# Pairing a minibinder with the terminal strand of CheD

A methionine ends the chain of the probable chemoreceptor glutamine deamidase CheD, offering a flexible, nonpolar side chain at the tip of a strand rich in charged residues. A 63-residue minibinder was modelled against this strand. All structures and outcomes described here were computed, and no affinity was measured.

Target sequence: MNNNISINTGEAATSKGSGVLETSGIGSCLVIILFDEKTNVGGMAHAMLPSRKSVANEQNMNKSAKYVDEAIDILVDDINKLGGDINNLKARIIGGAKMFKILSGDNRGIGFNNIEAAKKKLREVGIMIDSEDTGGTVGRIVKLDIKNGLIEVVKRM

Starting binder: SNSDTLPKNVIIIPIIKQLAENLYRVTFIYYNIKKKKILARYILILRKKEFIKVIKKLKKKQQ

Computed backbone of the complex, before any changes:
């Protein structure tokens, strides 16, 4: 049985030892990958907005992977429950496409704000970023193979 | 590739393949030479116009 887990926008998943986590359709959203290479515990989240402050009347009081800062908390908590160690975690972030200045009137749109929120939160919790593939176009597919921590990013241009 | 953010012992290996008349695949393999393992594959599926842009950038880095 293949252990492939598709992650929709606003979702997160974690696994230990095996499994392939996959998500696609990344525009201004941000994919956050945390991986502990010593235990092969890791996870992926597909976040949409920098924080809960981005939505005026959020009704759900539970943490949500829709928000970058909360997605990171969810991943860290879940990785810890699977036996991963926050001190071994490395992060990779993918996505956060830039909006055209003319469309927004500002060079920094939702994509930029997602990237900055991730960097701020990761710094606060003490997780180093191994790599970034930020900006770009719609149509990315991102895979994480939990067996070895290998990521694959496909872009169609 | 961005060598300023590249971890130690990691090299980037580009692989180019023409898939069809106007379709190209450029794969950037991030390889750790000390651990002897692939860390990442960044795969661009490019129409000819975008492929030419990528090749120009690769040539500039070699100069």
């Amino acid at each position: 049985m293949n252990n492939n887990i598709s992650i929709n926008t606003g979702e997160a998943a974690t696994s230990k030892g095996s499994g392939v986590l996959e998500t696609s359709g990344i525009g201004s959203c941000l994919v956050i990958i945390l991986f502990d290479e010593k235990t092969n515990v890791g996870g992926m989240a597909h976040a949409m907005l920098p924080s809960r402050k981005s939505v005026a009347n959020e009704q759900n009081m539970n943490k949500s992977a829709k928000y970058v800062d909360e997605a990171i908390d969810i991943l860290v908590d879940d990785i810890n429950k699977l036996g991963g160690d926050i001190n071994n975690l490395k992060a990779r972030i993918i996505g956060g496409a830039k909006m055209f200045k003319i469309l927004s009137g500002d060079n920094r749109g939702i994509g930029f704000n997602n990237i900055e929120a991730a960097k701020k939160k990761l710094r606060e919790v003490g997780i180093m970023i191994d790599s970034e593939d930020t900006g770009g176009t719609v149509g990315r597919i991102v895979k994480l193979d939990i067996k070895n921590g290998l990521i694959e990013v496909v872009k169609r241009m | 590739s961005n060598s300023d953010t590249l971890p130690k012992n990691v090299i980037i290996i580009p692989i180019i393949k023409q898939l069809a008349e106007n379709l190209y695949r450029v794969t950037f393999i991030y390889y750790n030479i000390k651990k002897k393992k692939i860390l990442a594959r960044y795969i661009l599926i490019l129409r000819k116009k975008e492929f030419i842009k990528v090749i120009k950038k690769l040539k500039k880095k070699q100069q």

In the starting model, the binder's third strand ran alongside the target's last, with backbone hydrogen bonds joining binder L39, R41, I43, I45 and R47 to target I151, V153, K155 and M157. Binder K35 and R41 formed salt bridges with target E37 and E152, respectively, while binder L46 and E50 rested against target M157. Each candidate was made from the baseline, the best design so far, and compared with it.

## The N-terminal loop and the paired strand

N2F/L39W/Y42E gave a predicted gain. Binder N2 had lacked a stable partner, whereas F2 lay against target S131, E132, D133 and V153. W39 kept a hydrogen bond from its backbone to target R92 and reached S131, but lost the backbone pairing with I151. E42 exchanged tyrosine's packing for a salt bridge with target K155, despite sitting near the like-charged D133. Binder S1 also gained a backbone hydrogen bond to D133. The new aromatic contacts plausibly helped, although no change was isolated. All three entered the baseline.

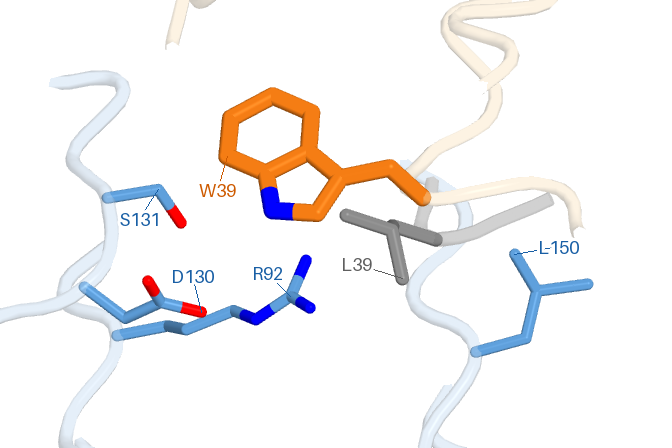
Binder L39W beside target R92, D130, S131 and L150, with the old side chain gray, the new one orange and target residues blue. In every panel, a dashed line is a polar contact in that particular model; a bond that most other predictions lack is treated as absent in the text.

With F2G/I45E, predicted affinity was far lower. G2 made a backbone hydrogen bond with target E132, but the ring's packing disappeared, as did binder S1's bond to D133. E45 stayed paired and replaced packing against target R156 with a salt bridge. The new polar contacts apparently could not repay the loss of nonpolar surface.

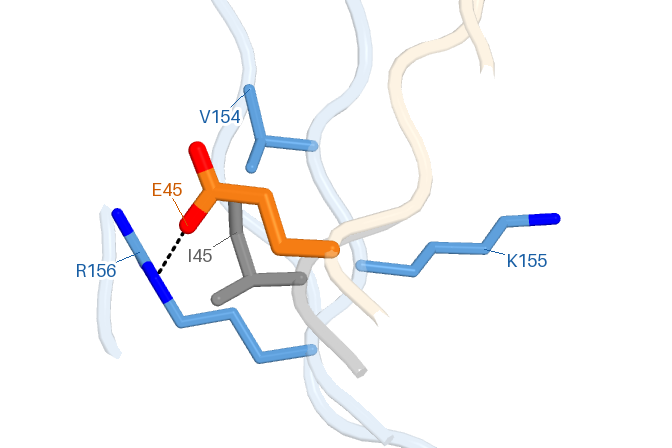
Binder I45E beside target V154, K155 and R156.

E42Q/L44P ranked far lower. Binder E42 had bridged to target K155, and L44 had leaned on K155 and M157. The candidate could not be placed reliably, so its contacts were unknown. Glutamine lacks the charge for that bridge, and proline tends to distort strands, so either could have contributed.

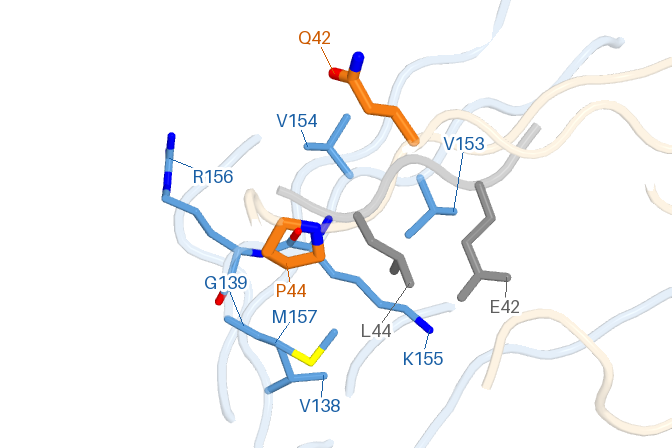
Binder E42Q/L44P laid onto the earlier pose, near target V153, V154, K155, R156 and M157.

L44R/E50D was expected to reduce affinity. R44 still touched target M157 but no longer K155, whose positive charge it shared. In the binder's helix, the shorter D50 scarcely reached M157, and binder R47 lost its backbone bond to that residue. Together these shifts suggested a looser hold on the target's terminus.

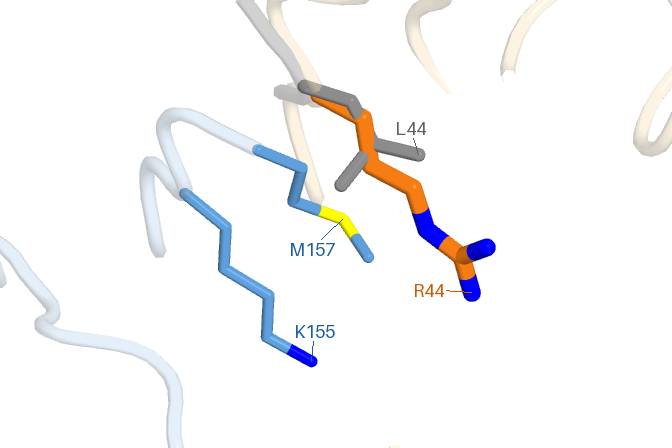
Binder L44R beside target K155 and M157.

F2H/I45A brought a large predicted loss, and no dependable bound arrangement emerged. Histidine put a more polar ring where binder F2 had covered target S131 through D133 and V153, while alanine removed most of the side chain that had met target R156. Reduced packing at either place was a reasonable explanation.

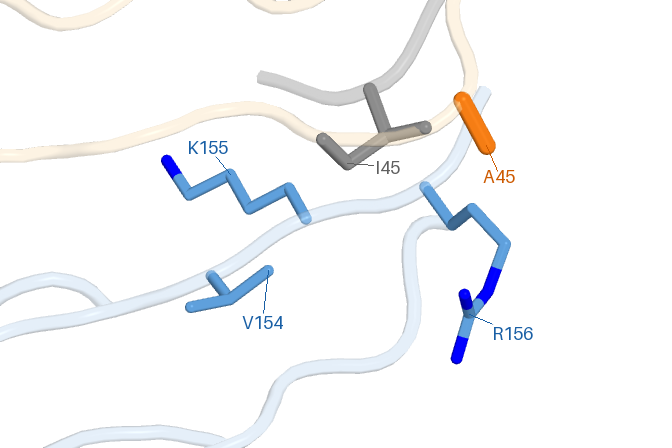
Binder I45A laid onto the earlier pose, beside target V154, K155 and R156.

## Side chains along the strand

The S1I/I43Y candidate was expected to be a much weaker binder. Y43 preserved isoleucine's backbone pairing and its contacts with target E152 and V154, even adding a hydrogen bond to E152. I1, however, lost the bond to target D133, and binder F2 slipped off E132. The disturbed loop may have been responsible, though a cost from the bulkier tyrosine could not be excluded.

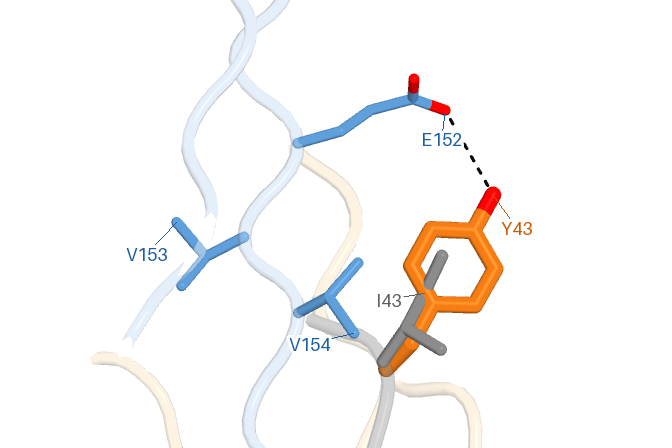
Binder I43Y beside target E152, V153 and V154.

For A40V/L44D, predicted affinity fell sharply, and the binder's position was uncertain. Binder A40 had only grazed target R92, L150 and I151, whereas L44 had packed against K155 and M157. Aspartate might seem a natural partner for lysine, but it offers little to methionine or to lysine's hydrocarbon stem. Valine's share in the loss remained unresolved.

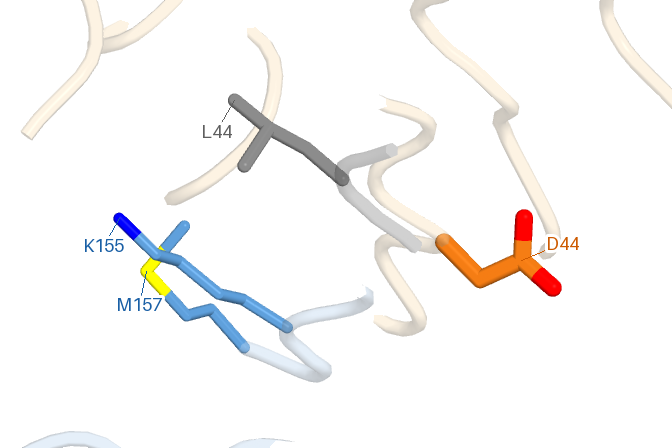
Binder L44D laid onto the earlier pose, beside target K155 and M157.

L44G/R47K ranked far below the baseline and yielded no trustworthy complex. Binder R47 had held target M157 through its backbone, which lysine could in principle also do. Glycine was the likelier cause, since it removed the side chain lying against K155 and M157 and allowed the strand more flexibility.

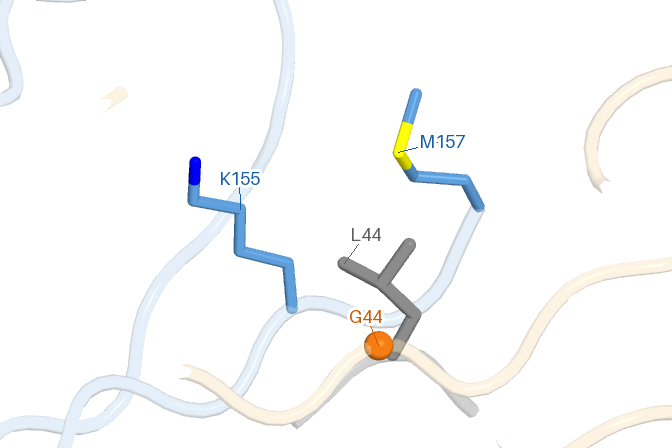
Binder L44G with target K155 and M157.

W39H/L46E was expected to reduce affinity greatly. Binder W39 had rested on target S131 and L46 on M157, but the new residues could not be located with confidence. A smaller ring near one end of the strand and a charge beside methionine at the other could both have weakened packing.

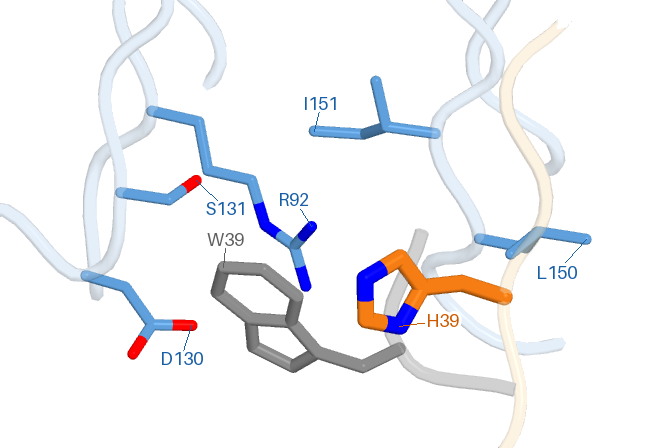
Binder W39H laid onto the earlier pose, near target R92, D130, S131, L150 and I151.

## Around target R92 and the flanking loops

F2S/W39L/E42T produced a large predicted loss. S2 had no lasting target contact, L39 gave up tryptophan's contact with target S131, and T42 could not form the salt bridge with K155. Binder S1 and I38 also let go of target D133 and L150, respectively. The side-chain contacts introduced by the first candidate had largely gone, which probably explained the result.

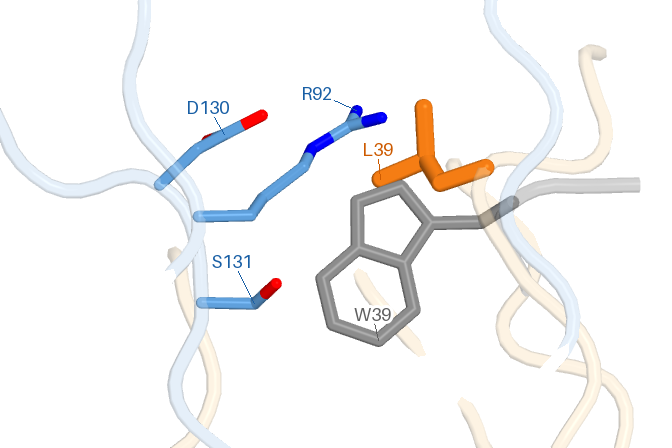
Binder W39L beside target R92, D130 and S131.

I38V/A40S was expected to enhance affinity. The smaller V38 maintained contact with target L150, while S40 formed a hydrogen bond with R92, which alanine had merely brushed. A small hydroxyl group suits the polar tip of arginine, making this bond a plausible source of the gain, although valine may have contributed. Both changes were carried forward.

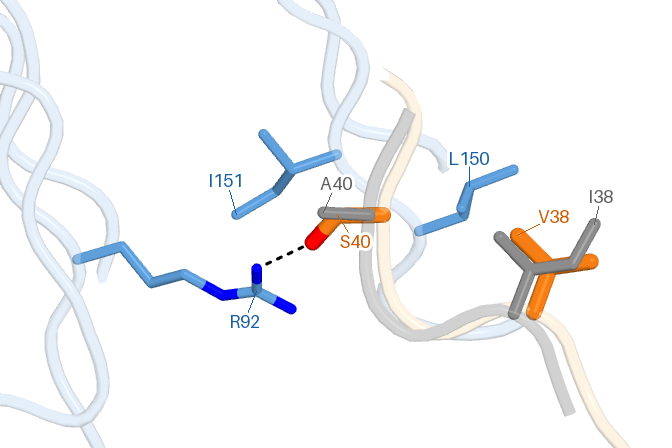
Binder I38V/A40S beside target R92, L150 and I151.

F2D/R41S/L44Y ranked much lower, and the binder adopted a different pose. D2 retained none of phenylalanine's packing, and S41 lost both arginine's salt bridge with target E152 and its strand pairing. Y44 lay against target G27, S28, K98 and M99 instead of K155 and M157. Introducing aspartate near the acidic target E132 and D133 may have helped to disfavor the original arrangement.

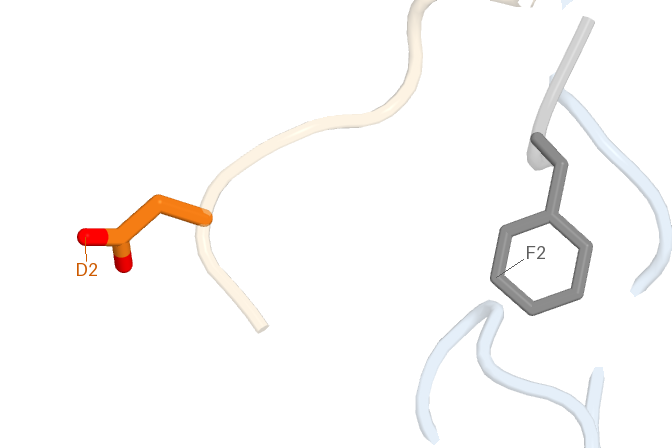
Binder F2D, with the old binder laid onto the new pose and no target residue near enough to draw.

Predicted affinity was far lower for K35R/I45A. Although R35 kept a positive charge, the salt bridge with target E37 vanished. A45 lost both the packing against target R156 and the backbone bonds to K155 and M157, and binder F2 and L44 shed contacts too. The spread of these losses suggested that side chains helped to seat the whole strand, though the two changes could not be separated.

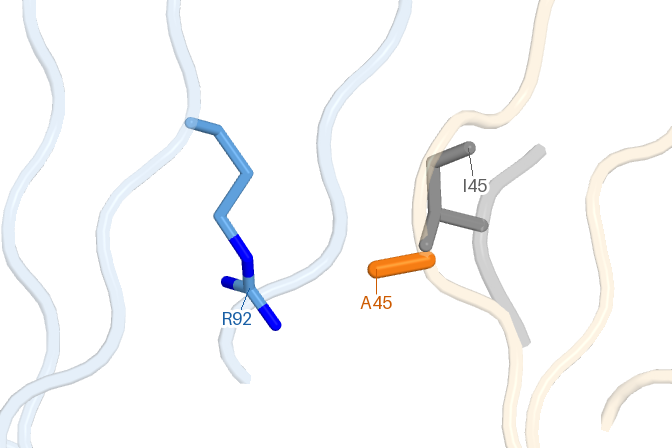
Binder I45A, with the old binder laid onto the new pose and target R92 drawn.

## The periphery and the polar contacts

T5N/I12Q ranked higher and became the baseline. Neither binder position, one in the N-terminal loop and one in the first strand, engaged the target consistently before or after. The only contact difference was that binder F2 stopped touching target I151, a contact present in the preceding baseline. The contacts did not explain this gain.

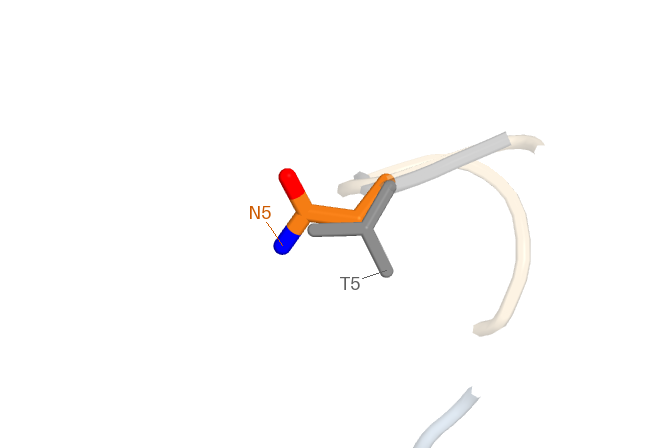
Binder T5N, with no target residue near enough to draw.

S40D/E50Q led to a large predicted loss. D40 replaced serine's hydrogen bond with a salt bridge to target R92, bonded to S131 and touched I151, while Q50 stayed against M157. Binder W39 shifted its packing from target R92 to D130 and bonded to R92 through its backbone. These seemingly favorable contacts left the loss unexplained, though stripping water from aspartate might have been costly.

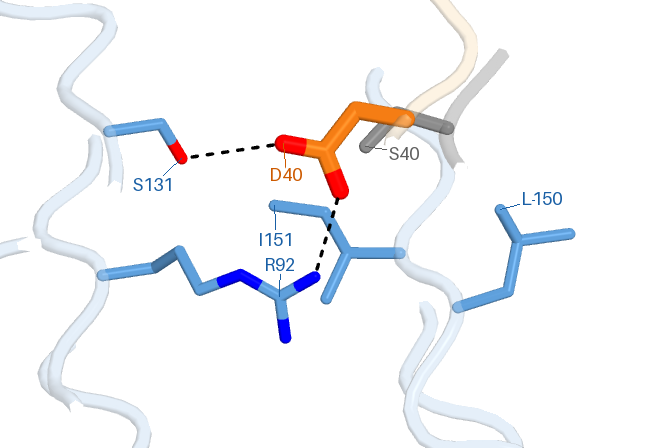
Binder S40D beside target R92, S131, L150 and I151.

S1A/R41Q/R47L was expected to be a far weaker binder, and its placement was unreliable. Binder S1 and R47 had bonded to the target through backbone atoms, which their replacements retained. R41 had also used its side chain to pack against target E152 and pair with its charge, making glutamine a plausible but unproven cause.

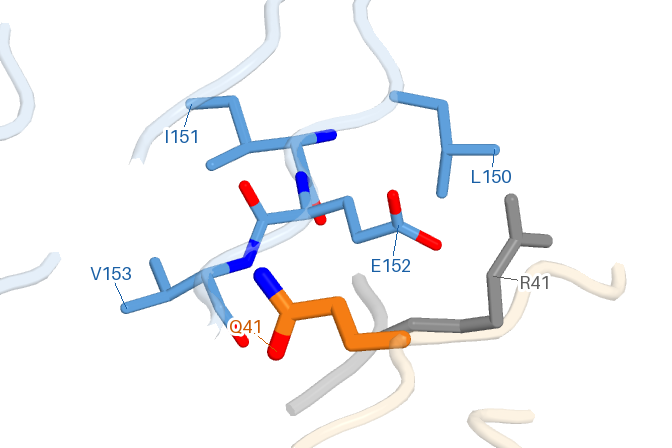
Binder R41Q laid onto the earlier pose, beside target L150, I151, E152 and V153.

With S1D/W39L/S40E, predicted affinity dropped steeply. D1 lost the bond to target D133, and L39 bonded to R92 through its backbone but lacked tryptophan's packing on R92 and S131. E40 gave up serine's hydrogen bond, lay against target I151 and V153, and brought its charge near D133. Binder F2 and R41 also lost some packing. Charge repulsion and reduced aromatic coverage may have acted together.

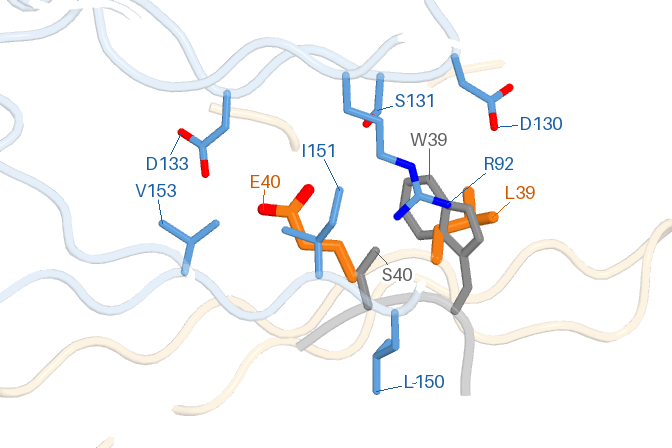
Binder W39L/S40E near target R92, S131, D133, I151 and V153.

## The assembled interface

The best design combined N2F/T5N/I12Q/I38V/L39W/A40S/Y42E. It ranked far higher than the starting binder, and its interface was predicted with confidence.

Final binder: SFSDNLPKNVIQIPIIKQLAENLYRVTFIYYNIKKKKVWSREILILRKKEFIKVIKKLKKKQQ

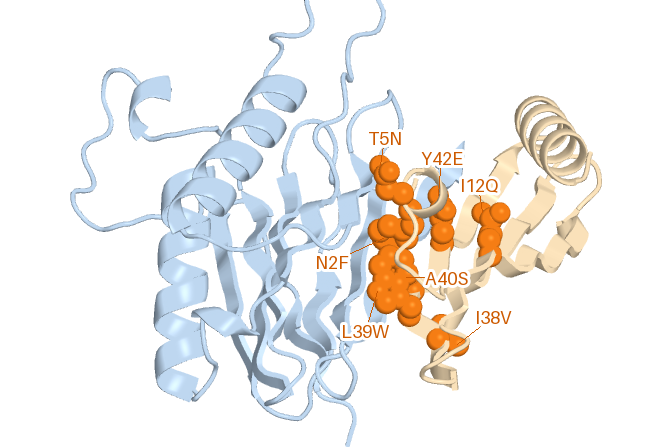
The final complex, with the target pale blue, the binder pale orange and side chains that differ from the start shown as orange spheres.

The predictions favored a binder strand paired through positions 41, 43, 45 and 47 with target I151 through M157. Nonpolar side chains at binder positions 43 to 46 covered target V154, M157 and the charged residues between them. Binder K35, R41 and E42 supplied opposite charges for target E37, E152 and K155, and binder E50 reached M157. Near target S131 and R92, the preferred combination was aromatic F2 and W39, a compact V38 and a small, neutral hydrogen-bonding S40, with the backbone of binder S1 holding target D133.

The predictions disfavored candidates that replaced either aromatic residue, L44 or I45, removed the charge of R41, or put an acid at binder position 40. Because changes always came in groups, these preferences were inferences about individual positions. Across the series, preserving strand pairing and its surrounding packing appeared a better guide to predicted affinity than adding a salt bridge wherever one could form.